The target is an Lrp/AsnC ligand binding domain-containing protein from a Nitrososphaerales archaeon.

Target sequence: MVSAKRSSLDVGKLIRDDLNFNAIEVLGPFDVVVRADVKSPQDLWENYISLINSLPLVGSCTTFLSIFEKTKPIDQKPSAFILIDAAQSEHIEIQDEIFRMKEVQKVDIVLGTYDIIAEVTANSIPDLFQVVRRVMNVSKNILRTVTMVAFSAK

Starting binder: SRPSRRRVRFYFAMRPGPRTDRELIRSLLDAGQALYRAARYFPSWPPEFREAADSAMRFLDEVRRRERRR

Predicted complex (target, then binder):
């Protein structure tokens, strides 16, 4: 546990210090998440993809493009990211239902290996899992979810 | 106020480690797909970046072809 968390902390620190990105360390199929607002395809390539992949401590990087964003006005650091795989015909409806949840700060329909990413701020792990259960119950067309719990508030 | 459509939100999700050649190639292929999708999905982005994305995809396709032969 500690050695795996140290590797994630080392990468997160490097990304924050050297690339000046807001990196969040997580537990799950990924270890670090960066959310960024990209100005152009050139900006994406030169200032994000190239720089991240130039870091020897970064093993792999998966990129998700947001095509529809919903964001609450108060900026809270996420306590988790929920990755959602859902049947294509209901993505907007699913996004809207998830966004109505008090604990949900951001919900994006994305292009990538998942369909929807939600950022959640919950006061405890049990509260977080109640949010995850509510997310699963939004629609029968939600095929699976993966929750990545953040373990760095900075 | 500036148009919000000029900025596109991305998430980059990473695993740490020493980087293998296979992991680097996969990351570059994923980045090429993201660039291509951005160029097609947001046509207000300058069209010259579509040519850059197409060139990157051709390069990555050649890398994939070489990996299959080996």
């Amino acid at each position: 546990m500690v050695s795996a968390k140290r590797s994630s902390l080392d990468v997160g620190k490097l990304i924050r210090d050297d690339l000046n990105f807001n990196a969040i360390e997580v537990l799950g199929p990924f270890d670090v998440v960066v959310r960024a607002d990209v100005k152009s395809p050139q900006d994406l390539w030169e200032n994000y993809i190239s720089l991240i992949n130039s870091l020897p401590l970064v093993g792999s990087c998966t990129t998700f493009l947001s095509i529809f964003e919903k964001t609450k006005p108060i900026d809270q650091k996420p306590s988790a990211f929920i990755l959602i795989d859902a049947a294509q015909s209901e993505h907007i409806e699913i996004q809207d239902e998830i966004f109505r949840m008090k604990e949900v700060q951001k919900v994006d329909i994305v292009l990538g290996t998942y369909d929807i990413i939600a950022e959640v701020t919950a006061n405890s792990i049990p509260d977080l899992f109640q949010v995850v259960r509510r997310v699963m119950n939004v629609s029968k067309n939600i095929l699976r979810t993966v929750t990545m719990v953040a373990f760095s508030a900075k | 106020s500036r148009p919000s459509r000029r900025r596109v939100r991305f998430y980059f999700a990473m695993r740490p480690g020493p980087r293998t050649d296979r992991e680097l190639i996969r990351s570059l292929l994923d980045a090429g797909q993201a660039l291509y999708r951005a160029a097609r999905y947001f046509p207000s982005w300058p069209p010259e970046f579509r040519e850059a994305a197409d060139s990157a995809m051709r390069f990555l396709d050649e890398v994939r072809r070489r990996e299959r032969r080996r």

Every structure and binding effect here comes from computation, not from measurement.

What does A13→I do? The binder's A13 lies in its strand, touching target F30 and pairing backbones with T62.

Prediction: Binding is essentially unchanged, and alanine stays. Isoleucine keeps both contacts and also reaches target V33, F64, L83 and M148. There seems to be room here, but little reward for filling it.

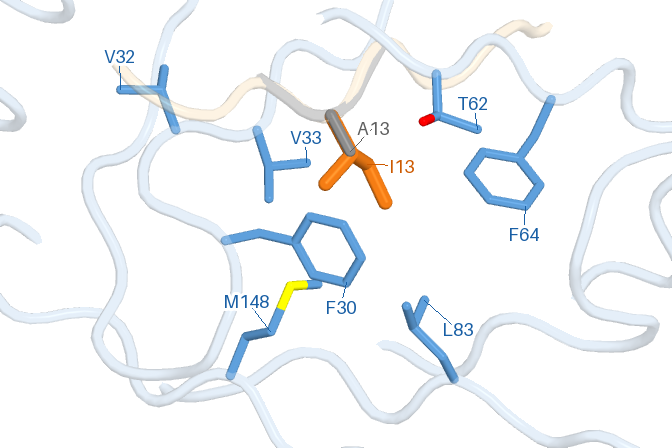
A13→I beside target F30, V33, F64 and M148, with the old side chain gray, the new one orange and the target's residues blue. Only one of the repeated predictions is pictured each time, with dashes for its possible hydrogen bonds; only those that persist from model to model count as bonds in the text.

What about P16→A, at the strand's end, where proline rests against target S7, V11 and D31?

Prediction: This mutant comes out ahead and becomes the working design. Alanine holds those contacts and adds a backbone hydrogen bond to target D31. Proline has no amide hydrogen to donate, so replacing it may let the strand complete its pairing.

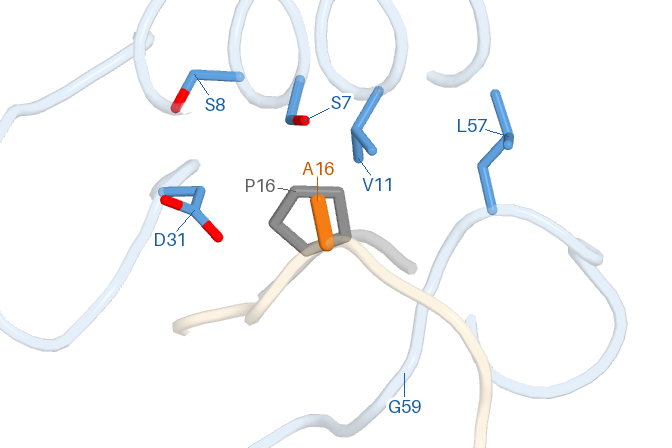
P16→A near target S7, V11 and D31.

In the binder's first helix, A34 touches target T63. How does A34→T fare?

Prediction: It finishes about level and is not kept. Threonine hydrogen-bonds to the backbone of target T63 and meets L65, while binder A16 loses contact with target V11 and D31. The gains and losses may cancel.

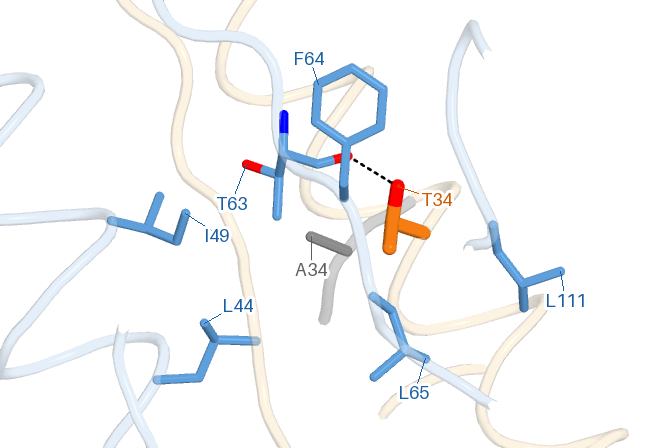
A34→T near target T63 and L65.

Does P3→V matter, given that this loop proline has no lasting contact with the target?

Prediction: Predicted binding is improved, and V3 joins the working design. Valine makes no lasting contact either. Elsewhere, binder F12, L24 and W45 pick up target I49, N53 and V38, respectively, but the contacts do not explain how the mutation helps.

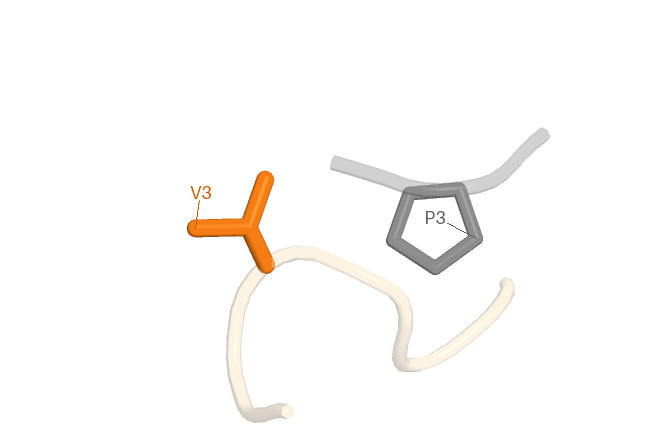
P3→V, with the old binder laid onto the new pose and no target residue close enough to draw.

Binder F10, in the strand, pairs backbones with target A36 and lies against V38, L44, T63 and L65. What follows from F10→P?

Prediction: The mutant falls behind and is set aside. Proline retains the backbone bond and touches target A36, V38 and L44, but not T63 or L65. In this setting, losing the aromatic ring's reach may be the cost.

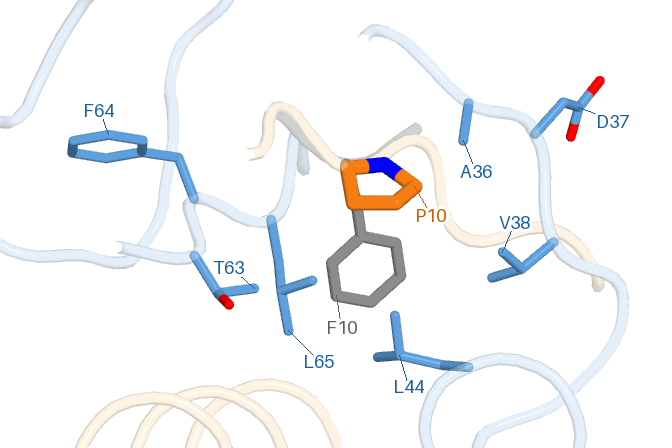
F10→P among target A36, V38, L44, T63 and L65.

And F10→I, which puts a branched hydrocarbon in place of that same ring?

Prediction: Predicted binding is reduced, so F10 remains. Isoleucine keeps target A36, V38, L44 and L65 but misses T63, and binder R9 loses a salt bridge to target D37. Hydrophobicity alone is apparently not enough; shape probably matters too.

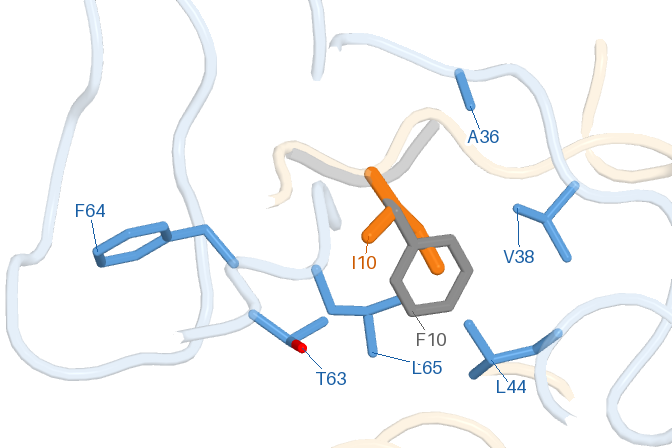
F10→I among target V38, L44, T63 and L65.

What happens with V8→P/R9→F/F12→T? Binder V8 pairs backbones with target V38, and R9 forms salt bridges with target D37, E69 and D108. Binder F12 sits among target V34, L44, Y48, I49, I52, C61 and T63.

Prediction: The mutant comes out far behind and is dropped. No reliable bound arrangement emerges, so there are no new contacts to read. Removing a backbone donor, a positive charge and a large hydrophobic group could each hurt, and their effects cannot be separated.

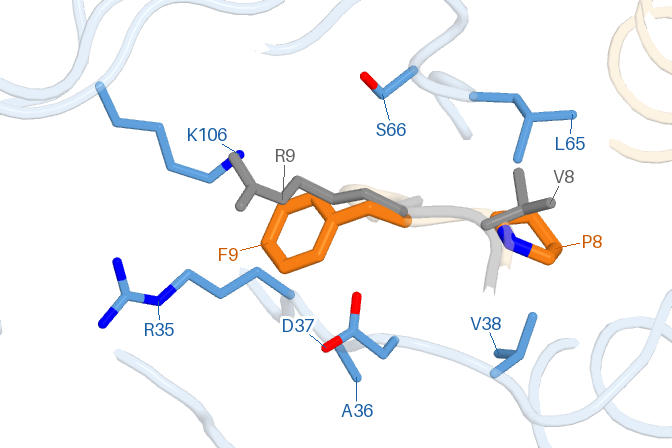
V8→P and R9→F near target R35, D37, V38 and S66.

In the second helix, binder F49 touches only target P41. What does F49→I change?

Prediction: Predicted binding is about the same, and phenylalanine stays. Isoleucine also meets target P41, suggesting that this small contact needs no aromatic ring.

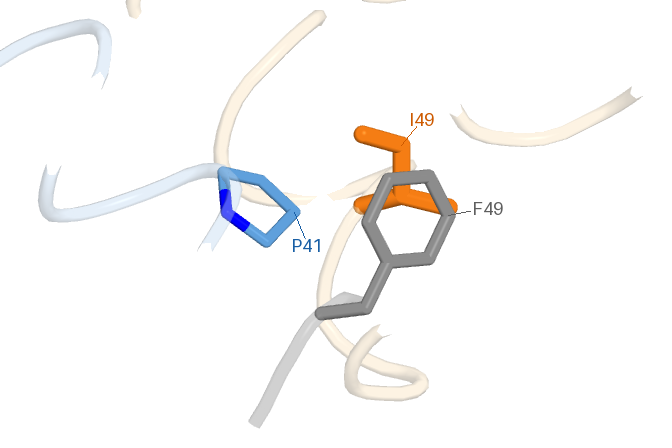
F49→I beside target P41.

How about F10→I/L24→M/A56→Y? Binder F10 contacts target A36, V38, L44, T63 and L65, while in the helices L24 touches target N53 and A56 has no regular partner.

Prediction: Predicted binding is reduced, and none of the three is kept. I10 again misses target T63, M24 lets go of N53, and Y56 reaches target W45. Since F10→I lost ground alone, it may account for this result, and the other two evidently do not rescue it.

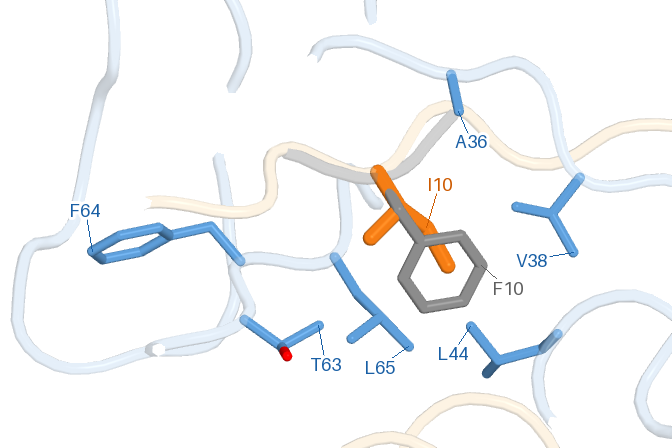
F10→I, from the triple mutant, near target V38, L44 and L65.

Just past the strand, binder G17 makes a backbone hydrogen bond with target L57. What is the effect of G17→S?

Prediction: Serine comes out behind, so glycine stays. S17 keeps that bond and adds one to target G59, although binder R9 loses its salt bridge to target D37. The local contacts do not explain the decline; perhaps the loop needs a backbone shape that glycine adopts more easily.

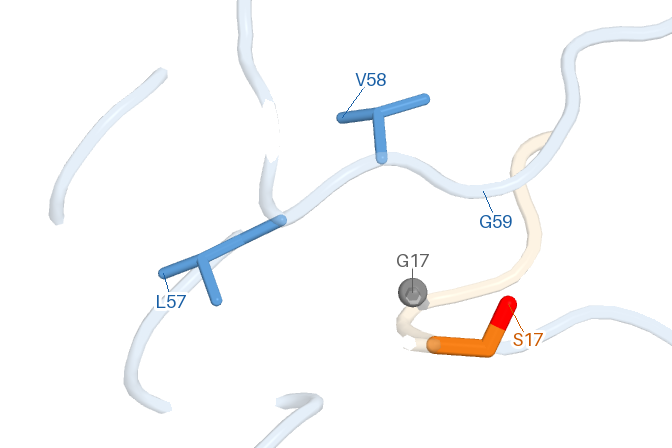
G17→S beside target L57, V58 and G59.

Where does A52→H lead, starting from a second-helix alanine with no consistent target contact?

Prediction: Predicted binding is effectively unchanged, and the mutation is left out. Histidine finds no partner either, which probably explains the indifference.

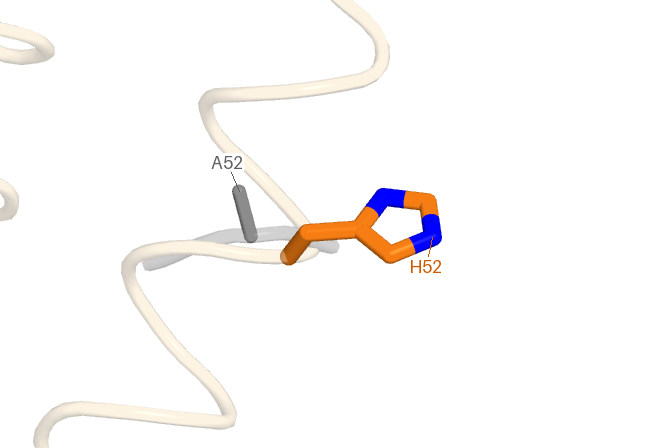
A52→H, with the old binder laid onto the new pose and no target residue within drawing range.

What comes of F10→P/M14→I/P47→D? Binder F10 lies against target V38, L44, T63 and L65. Further along the strand, M14 touches target I15, V32, V34, I52, V58 and C61, while the loop residue P47 has no steady partner.

Prediction: This mutant comes out far ahead, and all three mutations enter the working design. P10 touches target A36, V38 and L44. I14 keeps the backbone bonds to target D31 and V32 and the packing with V32, I52, V58 and C61, while D47 makes no lasting contact. Nearby, binder R6 gains a hydrogen bond to the backbone of target I67, and R7 a salt bridge to D37.

Isoleucine favors strands and may suit this hydrophobic patch, but neither M14→I nor P47→D is tested alone. F10→P was unfavorable by itself, so either its partners outweigh it or they change how it fits.

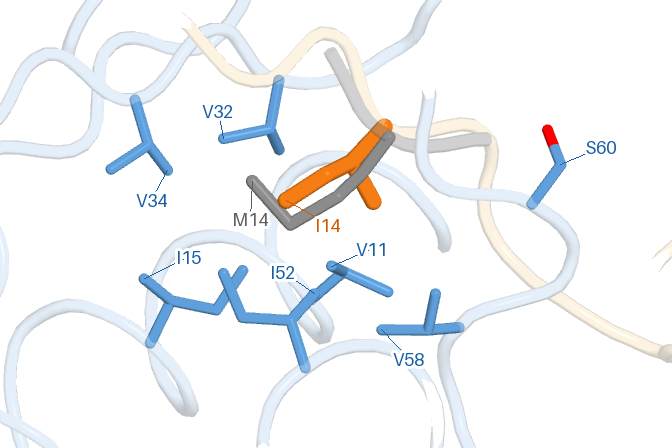
M14→I among target I15, V32, V34, I52 and V58.

How does Y11→N/R15→Q/A56→L compare? Binder Y11 lies against target R35, F64, F81, D108 and I117 and hydrogen-bonds to K106 and E119. Binder R15 pairs backbones with target G59 and S60, and A56 now touches target W45.

Prediction: Predicted binding is reduced, and the working design stands. N11 retains only target F64 and I117. Q15 keeps its pairing and adds contacts with target P29, F30 and S60, while L56 adds I49. Losing tyrosine's broad ring and far-reaching hydroxyl is the likeliest cause, though it is not isolated.

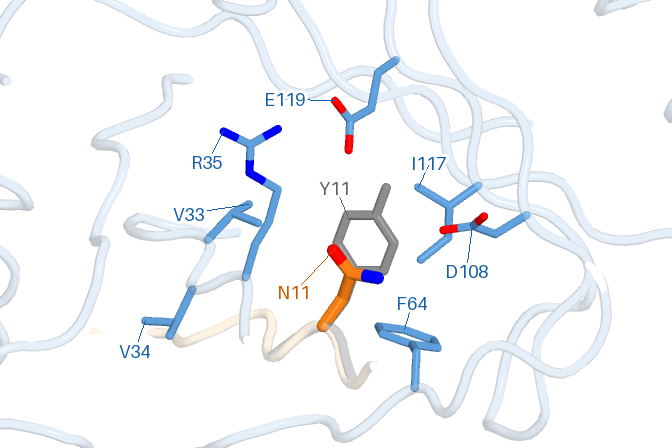
Y11→N among target R35, F64, D108, I117 and E119.

From its loop, binder R19 hydrogen-bonds to the backbone of target N53, L55 and V58 and touches G59. What does R19→Q do?

Prediction: The two finish roughly even, and arginine stays. Glutamine keeps only the bond to target N53, so the full set seems dispensable.

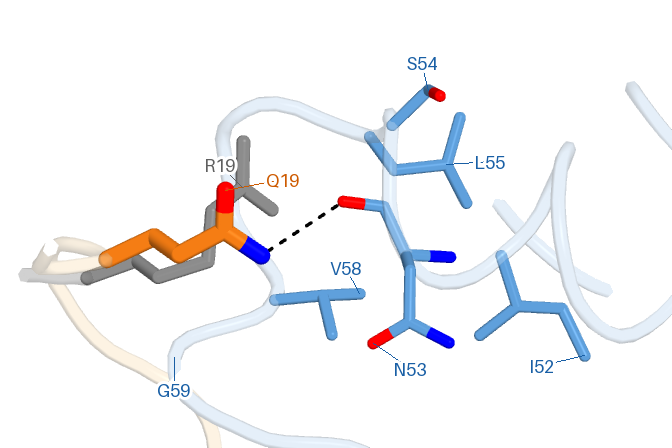
R19→Q near target N53, L55, V58 and G59.

What about A13→F, where the binder's alanine still touches target F30 and pairs with T62?

Prediction: Predicted binding is practically unchanged, and A13 is retained. The ring adds target V33, F64, F81, L83, I117 and M148. As with isoleucine, extra contacts bring no clear benefit, perhaps because accommodating the bulk has its own cost.

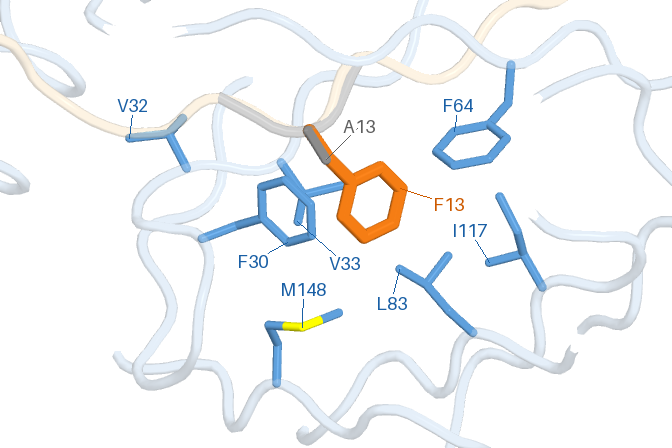
A13→F among target F30, V33, F64, L83, I117 and M148.

What is the result of R9→K/P10→I/R19→F? Binder R9 forms salt bridges with target D37 and E69, P10 touches target A36, V38 and L44, and R19 bonds to the backbone of target N53, L55 and V58.

Prediction: The mutant lands far behind and is discarded. K9 preserves both salt bridges, I10 trades packing on target A36 for L65, and F19 merely leans on N53. Binder R6 and R7 also lose their bonds to target I67 and D37. A shifted loop before the strand and the loss of side-chain hydrogen bonding at 19 could both contribute, but no single mutation can be blamed.

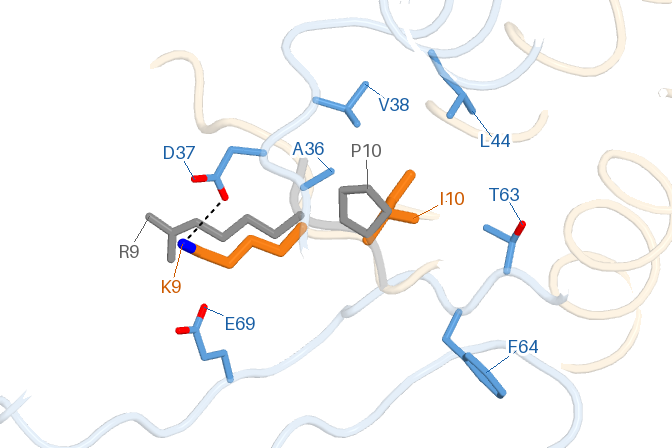
R9→K and P10→I near target A36, D37, V38, L44 and E69.

The best design overall carries P3→V/F10→P/M14→I/P16→A/P47→D. Its predicted binding is greatly improved over the start, and its modelled interface is confident.

Final binder: SRVSRRRVRPYFAIRAGPRTDRELIRSLLDAGQALYRAARYFPSWPDEFREAADSAMRFLDEVRRRERRR

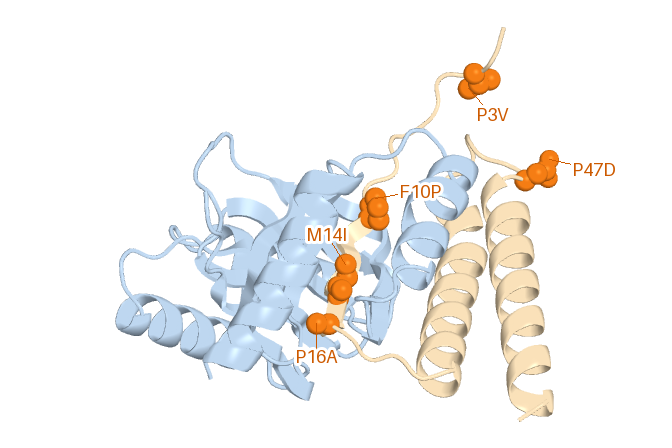
The whole final complex, with the target pale blue, the binder pale orange and side chains that differ from the start as orange spheres.

The predictions favor a binder whose residues 8 to 17 pair backbones with two stretches of the target, D31 to V38 and L57 to S66. Along this segment they favor a positive residue at 9 for target D37 and E69, tyrosine at 11 for the mixed surface around F64, I117 and E119, and hydrophobic side chains at 12 and 14 for the patch around I52 and C61. These preferences rest on contacts and combined mutations. Single mutations support alanine over proline at 16, glycine over serine at 17 and, away from the interface, valine over proline at 3.

Binder position 10 depends on context: phenylalanine is preferred alongside M14 and P47, while proline appears in the best design alongside I14 and D47. The predictions argue against isoleucine there, against shrinking Y11 or F12, and against stripping the charge from 9, with the last three seen only in combinations. Position 19 accepts arginine or glutamine, and extra bulk at 13, 34 or 52 brings no predicted advantage.